User: The target is the pG1 pseudoGTPase domain of human Rho GTPase-activating protein 5.

Target sequence: STNIDKVNLFILGKDGLAQELANEIRTQSTDDEYALDGKIYELDLRPVDAKSPYFLSQLWTAAFKPHGCFCVFNSIESLSFIGEFIGKIRTEASQIRKDKYMANLPFTLILANQRDSISKNLPILRHQGQQLANKLQCPFVDVPAGTYPRKFNETQIKQALRGVLESVKHNLDV

Starting minibinder: MTAEERMARLVRMVLSFHPDASEEEIKKAGRMTAERNGGEFGGLTDEQIDAIALQVTREVAAAQ

The predicted pose of the binder on its target:
């Protein structure tokens, strides 16, 4: 029988980046089904804009138990925000709430490397993104623009998704 | 930890990321969180949530 795994994924970013990434992944999907490495997944993508004062309320919900969170950035400011966010969520989950599920939530840092909208200091931004990912023990994926008019290169999006799906398979409680 | 303490910590975390959020925005964030997480923040009335949101917002503002 065909068994389609449902994967719940938050996407956090500033200035519409989360929604743009979600839209690109949906463009690569057929009827909310995403094909990867010979398997089909039902992706429930929830983009959340970090500039909204409601972003934590949107991420912190009992009705939606995420399997992972993509944190997408294109600037030093958005990268700094992501670092503070992951640090505070992990401290809250592990030290205050003793919530093993949230303490082990997989995060993936994604650099939205779109040449028309990226900082002139791309090498510095990429380096700092990798440094933060290493510090936080999170995967880092540099996603350049795709072939016009696609904003994100499909290969690197698949790389990011593959990382989350492997993490979900490893954590039996997700 | 009590539901009140959880709500106060949430409000402080929101303010740490959005220090310019209005009192009304913070009250709304608190109510949204309680609505979506009844078990974790359940038992708090809207009045209690609003009071916590206002108290924490004003404490943060006074500390500046």
């Amino acid at each position: 029988s065909t068994n389609i795994d449902k994967v719940n994924l938050f996407i956090l970013g500033k200035d519409g980046l989360a929604q743009e990434l979600a839209n690109e992944i949906r463009t690569q999907s057929t009827d909310d089904e995403y094909a990867l490495d010979g398997k089909i997944y039902e992706l429930d993508l929830r983009p959340v804009d970090a500039k909204s004062p409601y972003f934590l309320s949107q991420l912190w919900t009992a009705a939606f138990k995420p399997h992972g969170c993509f944190c997408v950035f294109n600037s030093i400011e958005s990268l700094s925000f992501i670092g503070e966010f992951i640090g505070k969520i992990r401290t809250e989950a592990s030290q205050i709430r003793k919530d093993k599920y949230m303490a082990n939530l997989p995060f993936t840092l994604i650099l939205a490397n779109q040449r028309d909208s990226i900082s002139k200091n791309l090498p510095i931004l990429r380096h700092q993104g990798q440094q933060l990912a290493n510090k936080l023990q999170c995967p880092f994926v540099d996603v350049p623009a795709g072939t016009y008019p696609r904003k994100f290169n499909e290969t690197q999006i698949k790389q990011a998704l593959r990382g989350v799906l492997e993490s979900v398979k490893h954590n039996l409680d997700v | 930890m009590t539901a009140e303490e959880r709500m106060a910590r949430l409000v402080r975390m929101v303010l740490s990321f959005h220090p310019d959020a209005s009192e009304e925005e913070i009250k709304k964030a608190g109510r949204m969180t309680a609505e979506r997480n009844g078990g974790e923040f359940g038992g708090l009335t809207d009045e209690q949530i609003d009071a916590i949101a206002l108290q924490v917002t004003r404490e943060v503002a006074a500390a500046q």

All structures and binding effects here are computed predictions, not measurements.

The binder's T33, in helix 2, hydrogen-bonds to target S57. Does T33L reduce binding?

Advisor: No, it is predicted to increase it, and this mutant becomes the template. L33 rests against S57 without the hydrogen bond. Leucine may help because it suits a helix better than threonine does.

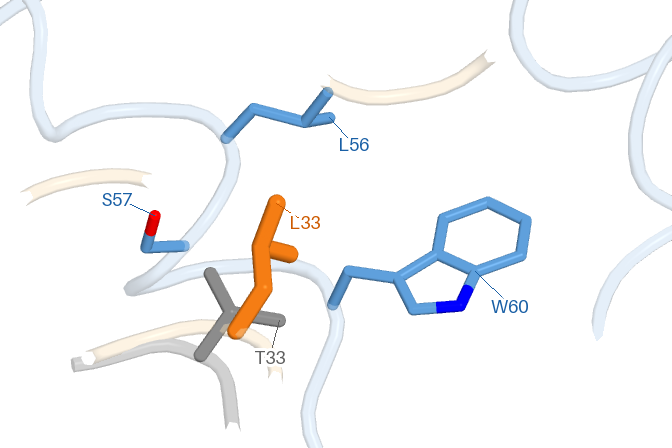
T33L beside target L56, S57 and W60, with the old side chain gray, the new one orange and target residues blue. The close-ups each come from a single predicted structure, whose polar contacts are dashed; the discussion ignores those that don't recur across predictions.

User: Binder R36 makes backbone hydrogen bonds with target T61 and A62, and E40 forms a salt bridge with target R97. Does binding get worse or better with R36N and E40D?

Advisor: Far worse, most likely. No reliable binding arrangement emerges. Shorter side chains may loosen this edge of the interface, but their effects cannot be separated.

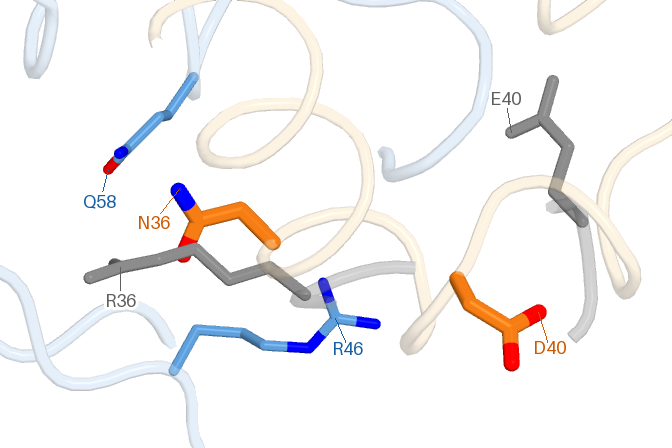
R36N and E40D near target R46 and Q58, with the old binder overlaid on the new pose.

User: Binder V14 touches target L56, F17 sits among target F55, F81, E84, F85 and K88, and K28 meets target Y54. What's the outcome of V14I, F17L and K28Y?

Advisor: A slight predicted reduction. All three keep their partners and I14 adds target P53, but binder S16 and R36 lose hydrogen bonds to target K88 and T61. Leucine may fill the aromatic pocket less well, though it is not tested alone.

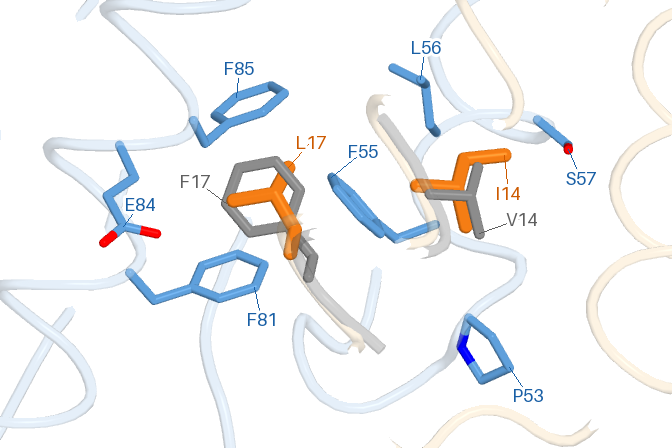
F17L and V14I among target P53, F55, L56, F81 and F85.

User: The template's L33 lies against target S57. Does L33A make this a weaker binder?

Advisor: No, predicted binding is about the same, and the template keeps L33. Alanine still reaches S57, suggesting that the earlier gain owes more to replacing threonine with a helix-friendly residue than to bulk.

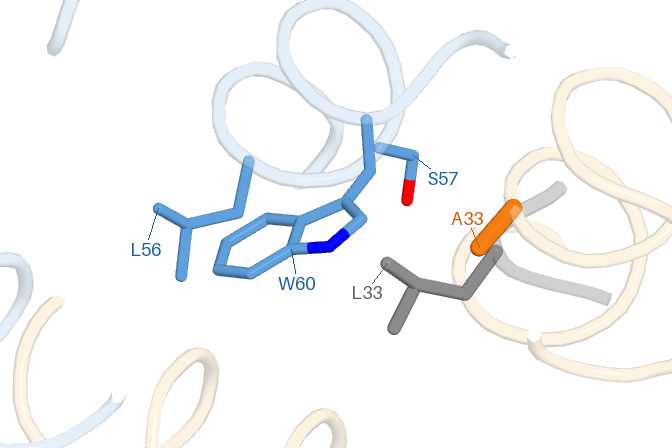
L33A beside target L56, S57 and W60.

User: Binder L10 touches target E92, M13 touches target L56, K88 and E92, and L33 meets target S57. Would it bind better or worse after L10F, M13L and L33A?

Advisor: Better, by prediction, and all three changes enter the template. F10 lies against target L56, S57 and W60, L13 adds W60 to the methionine's partners, and A33 keeps S57. Binder R6 also gains a hold on target I96. Since L33A alone is neutral, the gain probably comes from F10, L13 or both covering the hydrophobic patch more fully.

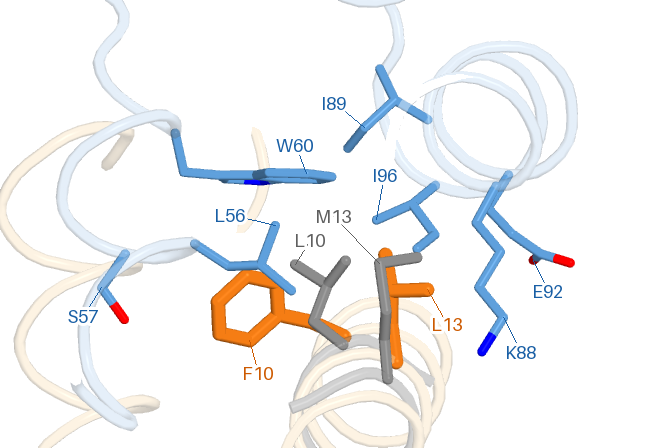
L10F and M13L with target L56, S57, W60, K88 and E92.

User: Binder E40 now touches target R97 and K98, hydrogen-bonds to the K98 backbone and sits near the similarly charged D99. Would E40D alone compromise the binder's hold?

Advisor: Yes, severely, in the prediction. The binder finds no dependable placement. Aspartate is one carbon shorter, but there are no trustworthy contacts to show whether reach is the problem.

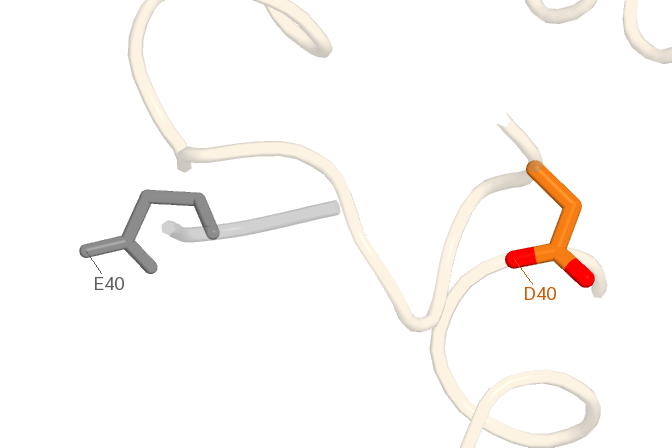
E40D, with the old binder overlaid on the new pose.

User: H18, in a binder loop, hydrogen-bonds to the backbone of target A50 and S52 and nestles against K51, P53 and F55. Does H18F reduce binding?

Advisor: Yes, predicted binding falls sharply, leaving no credible complex. Phenylalanine keeps a ring but lacks histidine's nitrogens, so losing those hydrogen bonds is the likely cause.

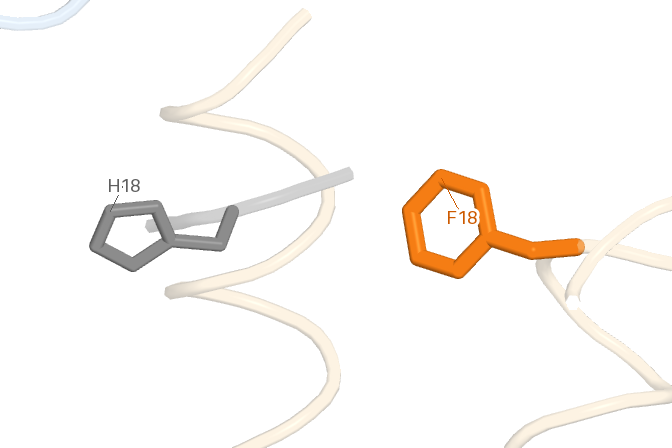
H18F, with the old binder superimposed on the new pose.

User: Binder E25 touches target P53 and Y54, K28 also touches Y54, and R36 meets target T61 and A62. Is binding worse or better with E25F, K28L and R36N?

Advisor: Much worse, most likely, with no well-defined pose predicted. R36N appears in a second poor mutant, and asparagine may unsettle the end of helix 2, but the other changes could also be responsible.

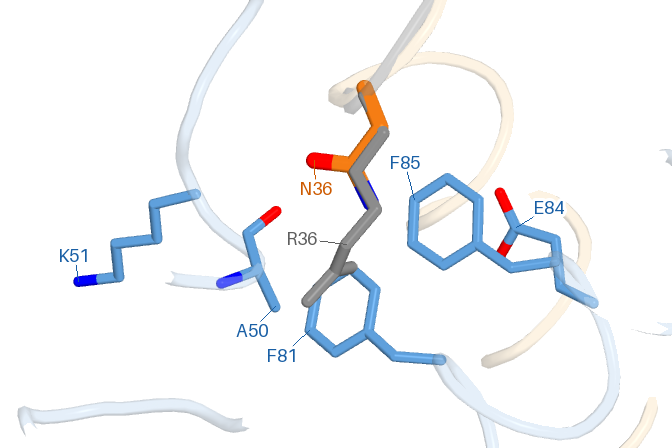
R36N near target A50, K51, F81 and F85, with the old binder overlaid on the new pose.

User: Binder V14 touches target L56, the A29 backbone hydrogen-bonds to target S57, and R36 meets target T61 and A62. What's the outcome of V14Y, A29L and R36S?

Advisor: A large predicted reduction, and the binder shifts. Y14 contacts target F55 and L56, while L29 only grazes target P53 and S36 just brushes target S57. The larger residues at 14 and 29 may push the helices out of position.

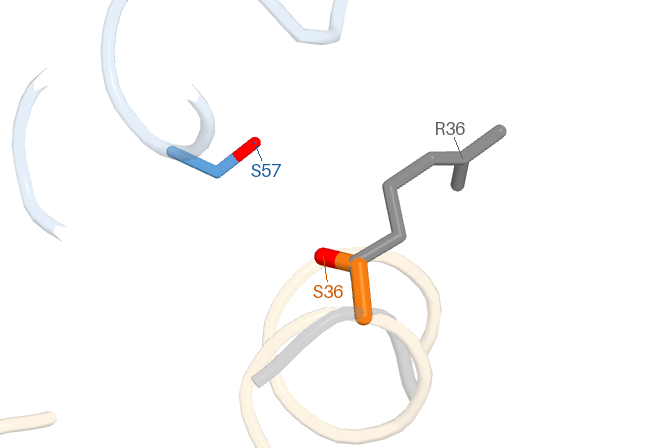
R36S near target S57, with the old binder overlaid on the new pose.

User: Binder R9 forms a salt bridge with target E92 and contacts Q95 and I96. V14 touches target L56, and S16 hydrogen-bonds to target K88. Do R9T, V14Y and S16F make a weaker binder?

Advisor: Yes, a far weaker one is predicted, with its position unresolved. Lost polar links and crowding by two new rings are both plausible causes.

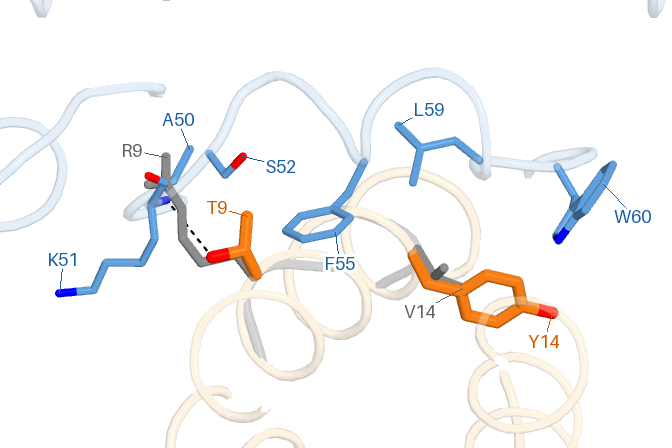
R9T and V14Y near target A50, F55, L59 and W60, with the old binder overlaid on the new pose.

User: Binder K27 has no consistent target contact, while E40 lies against target R97 and K98. Would it bind better or worse after K27I and E40D?

Advisor: Much worse, according to the prediction, again without a reliable pose. This resembles E40D alone, so it says little about K27I.

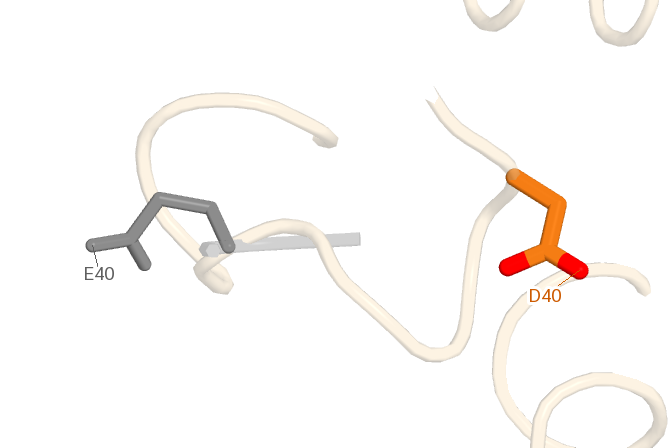
E40D in this double mutant, with the old binder overlaid on the new pose.

User: Binder H18 hydrogen-bonds to target A50 and S52, and A33 touches target S57. Would H18N with A33I compromise the hold?

Advisor: Yes, it is expected to weaken. N18 bonds to the backbone of target A50 and K51 and touches P53, but loses F55. I33 reaches target W60 as well as S57. Asparagine may only partly replace histidine, or isoleucine, branched like threonine, may suit the helix poorly.

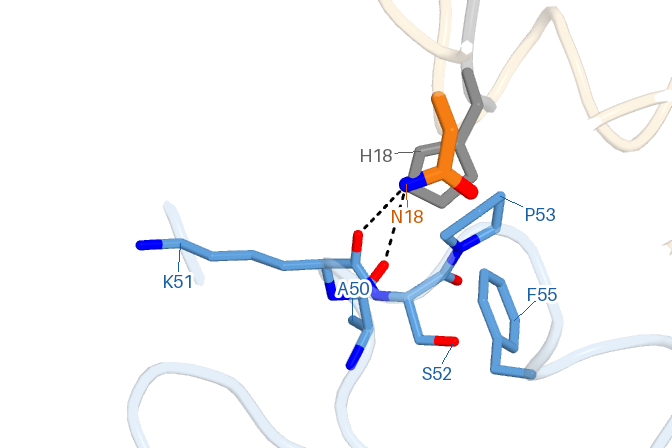
H18N beside target A50, K51, S52, P53 and F55.

User: Binder M1 only brushes target Q95, and E40 contacts target R97 and K98, close to D99. Does M1P with E40D reduce binding?

Advisor: No, it slightly increases predicted binding, and both changes join the template. D40 keeps R97 and the K98 backbone bond without the close approach to D99, possibly easing repulsion. Binder F10 and F41 gain target I96, though L13 loses target W60 and E92. P1 still only grazes Q95, so the contacts do not explain why E40D is tolerated here.

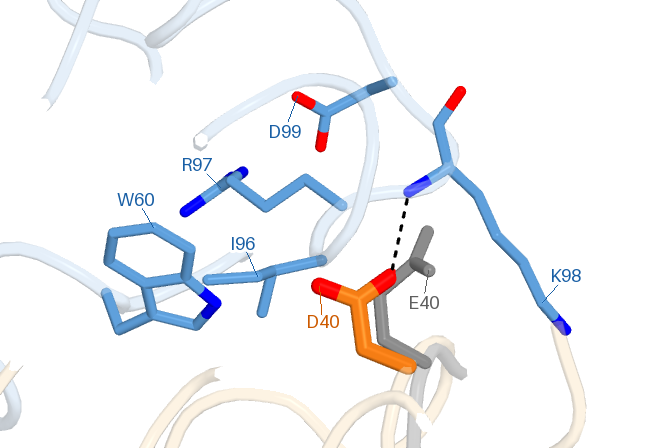
E40D with target W60, I96, R97, K98 and D99.

User: Binder R6 leans on target I96 and K98, and H18 bonds to the target's A50 to S52 loop. Does binding get worse or better with R6F and H18E?

Advisor: Far worse, most likely, and no convincing complex is modelled. Charged glutamate cannot donate hydrogen bonds as histidine can, which fits the other changes at 18, although R6F may contribute.

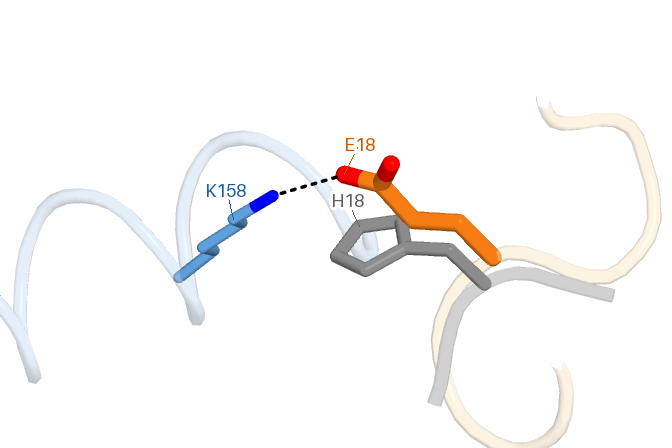
H18E near target K158, with the old binder overlaid on the new pose.

User: Binder R9 pairs with target E92 and lies along Q95 and I96. What's the binding outcome of R9M?

Advisor: A predicted reduction. M9 keeps only I96, and binder F10 loses target W60 and I96. A new salt bridge from binder D40 to target R97 apparently does not make up for the lost charge pair with E92.

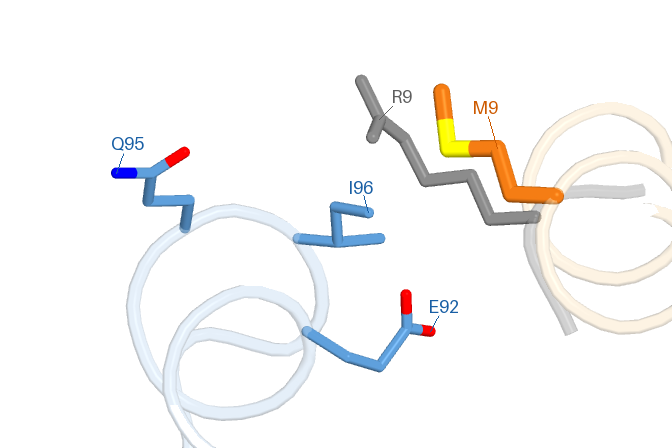
R9M beside target E92, Q95 and I96.

User: Binder F17 sits against target F55, L56, F81 and F85, and F41 touches target W60 and I96. Would it bind better or worse after F17E and F41L?

Advisor: Far worse, the prediction suggests, with no settled placement. Putting a charge into an aromatic pocket, next to target E84, is the likelier cause, but F41L is not tested separately.

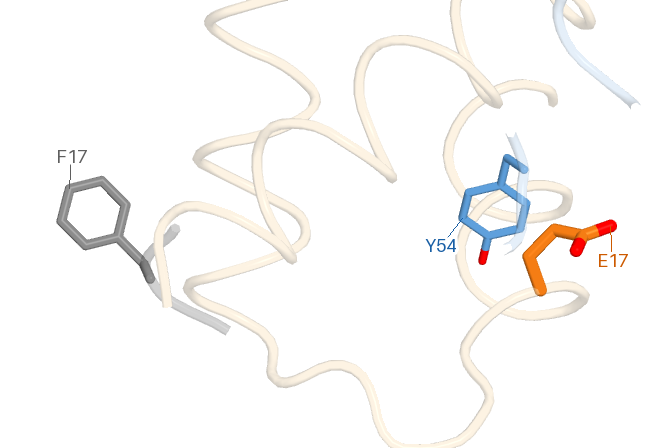
F17E near target Y54, with the old binder overlaid on the new pose.

User: In this template, H18 still bonds to the backbone of target A50 and S52. Would H18F compromise the hold here?

Advisor: Yes, a large loss is predicted again, with no reliable pose. The same result on two templates strengthens the inference that a ring needs hydrogen-bonding atoms to serve this site.

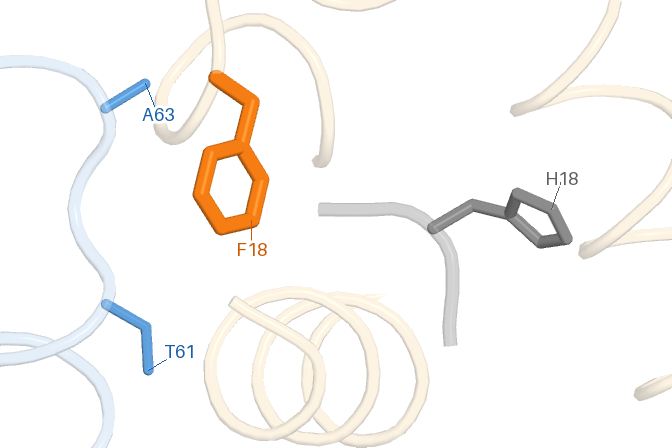
H18F near target T61 and A63, with the old binder overlaid on the new pose.

User: Which design is best overall, and what does this target want from a binder?

Advisor: The best carries M1P, L10F, M13L, T33A and E40D. It is predicted to bind far better than the start, with a confidently modelled interface.

Final sequence: PTAEERMARFVRLVLSFHPDASEEEIKKAGRMAAERNGGDFGGLTDEQIDAIALQVTREVAAAQ

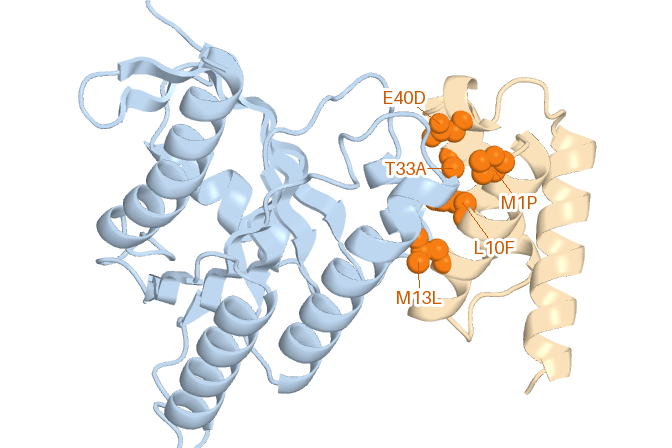
The final complex, with the target pale blue, the binder pale orange and side chains that differ from the start as orange spheres.

The predictions favor a hydrophobic face on binder helix 1. F10, L13 and V14 cover target L56, with F10 extending to W60 and I96, while F17 supplies a ring to the target's F55, F81 and F85 pocket. Polar anchors flank that face: histidine at 18 for the backbone of target A50 and S52, and arginine at 9 for target E92. Single changes support both. Binder S16 adds a hydrogen bond to target K88.

On helix 2, they favor alanine or leucine over threonine at 33, facing target S57. In the following binder loop, F41 covers target W60 and I96, and an acidic residue at 40 meets target R97 and K98, although aspartate fares well only alongside M1P.

The clearest changes to avoid are stripping position 18 of its hydrogen bonds and position 9 of its charge. Mutants with several changes also argue, less firmly, against a negative charge at 17, large residues at 14, 16 or 29, and short polar replacements for R36.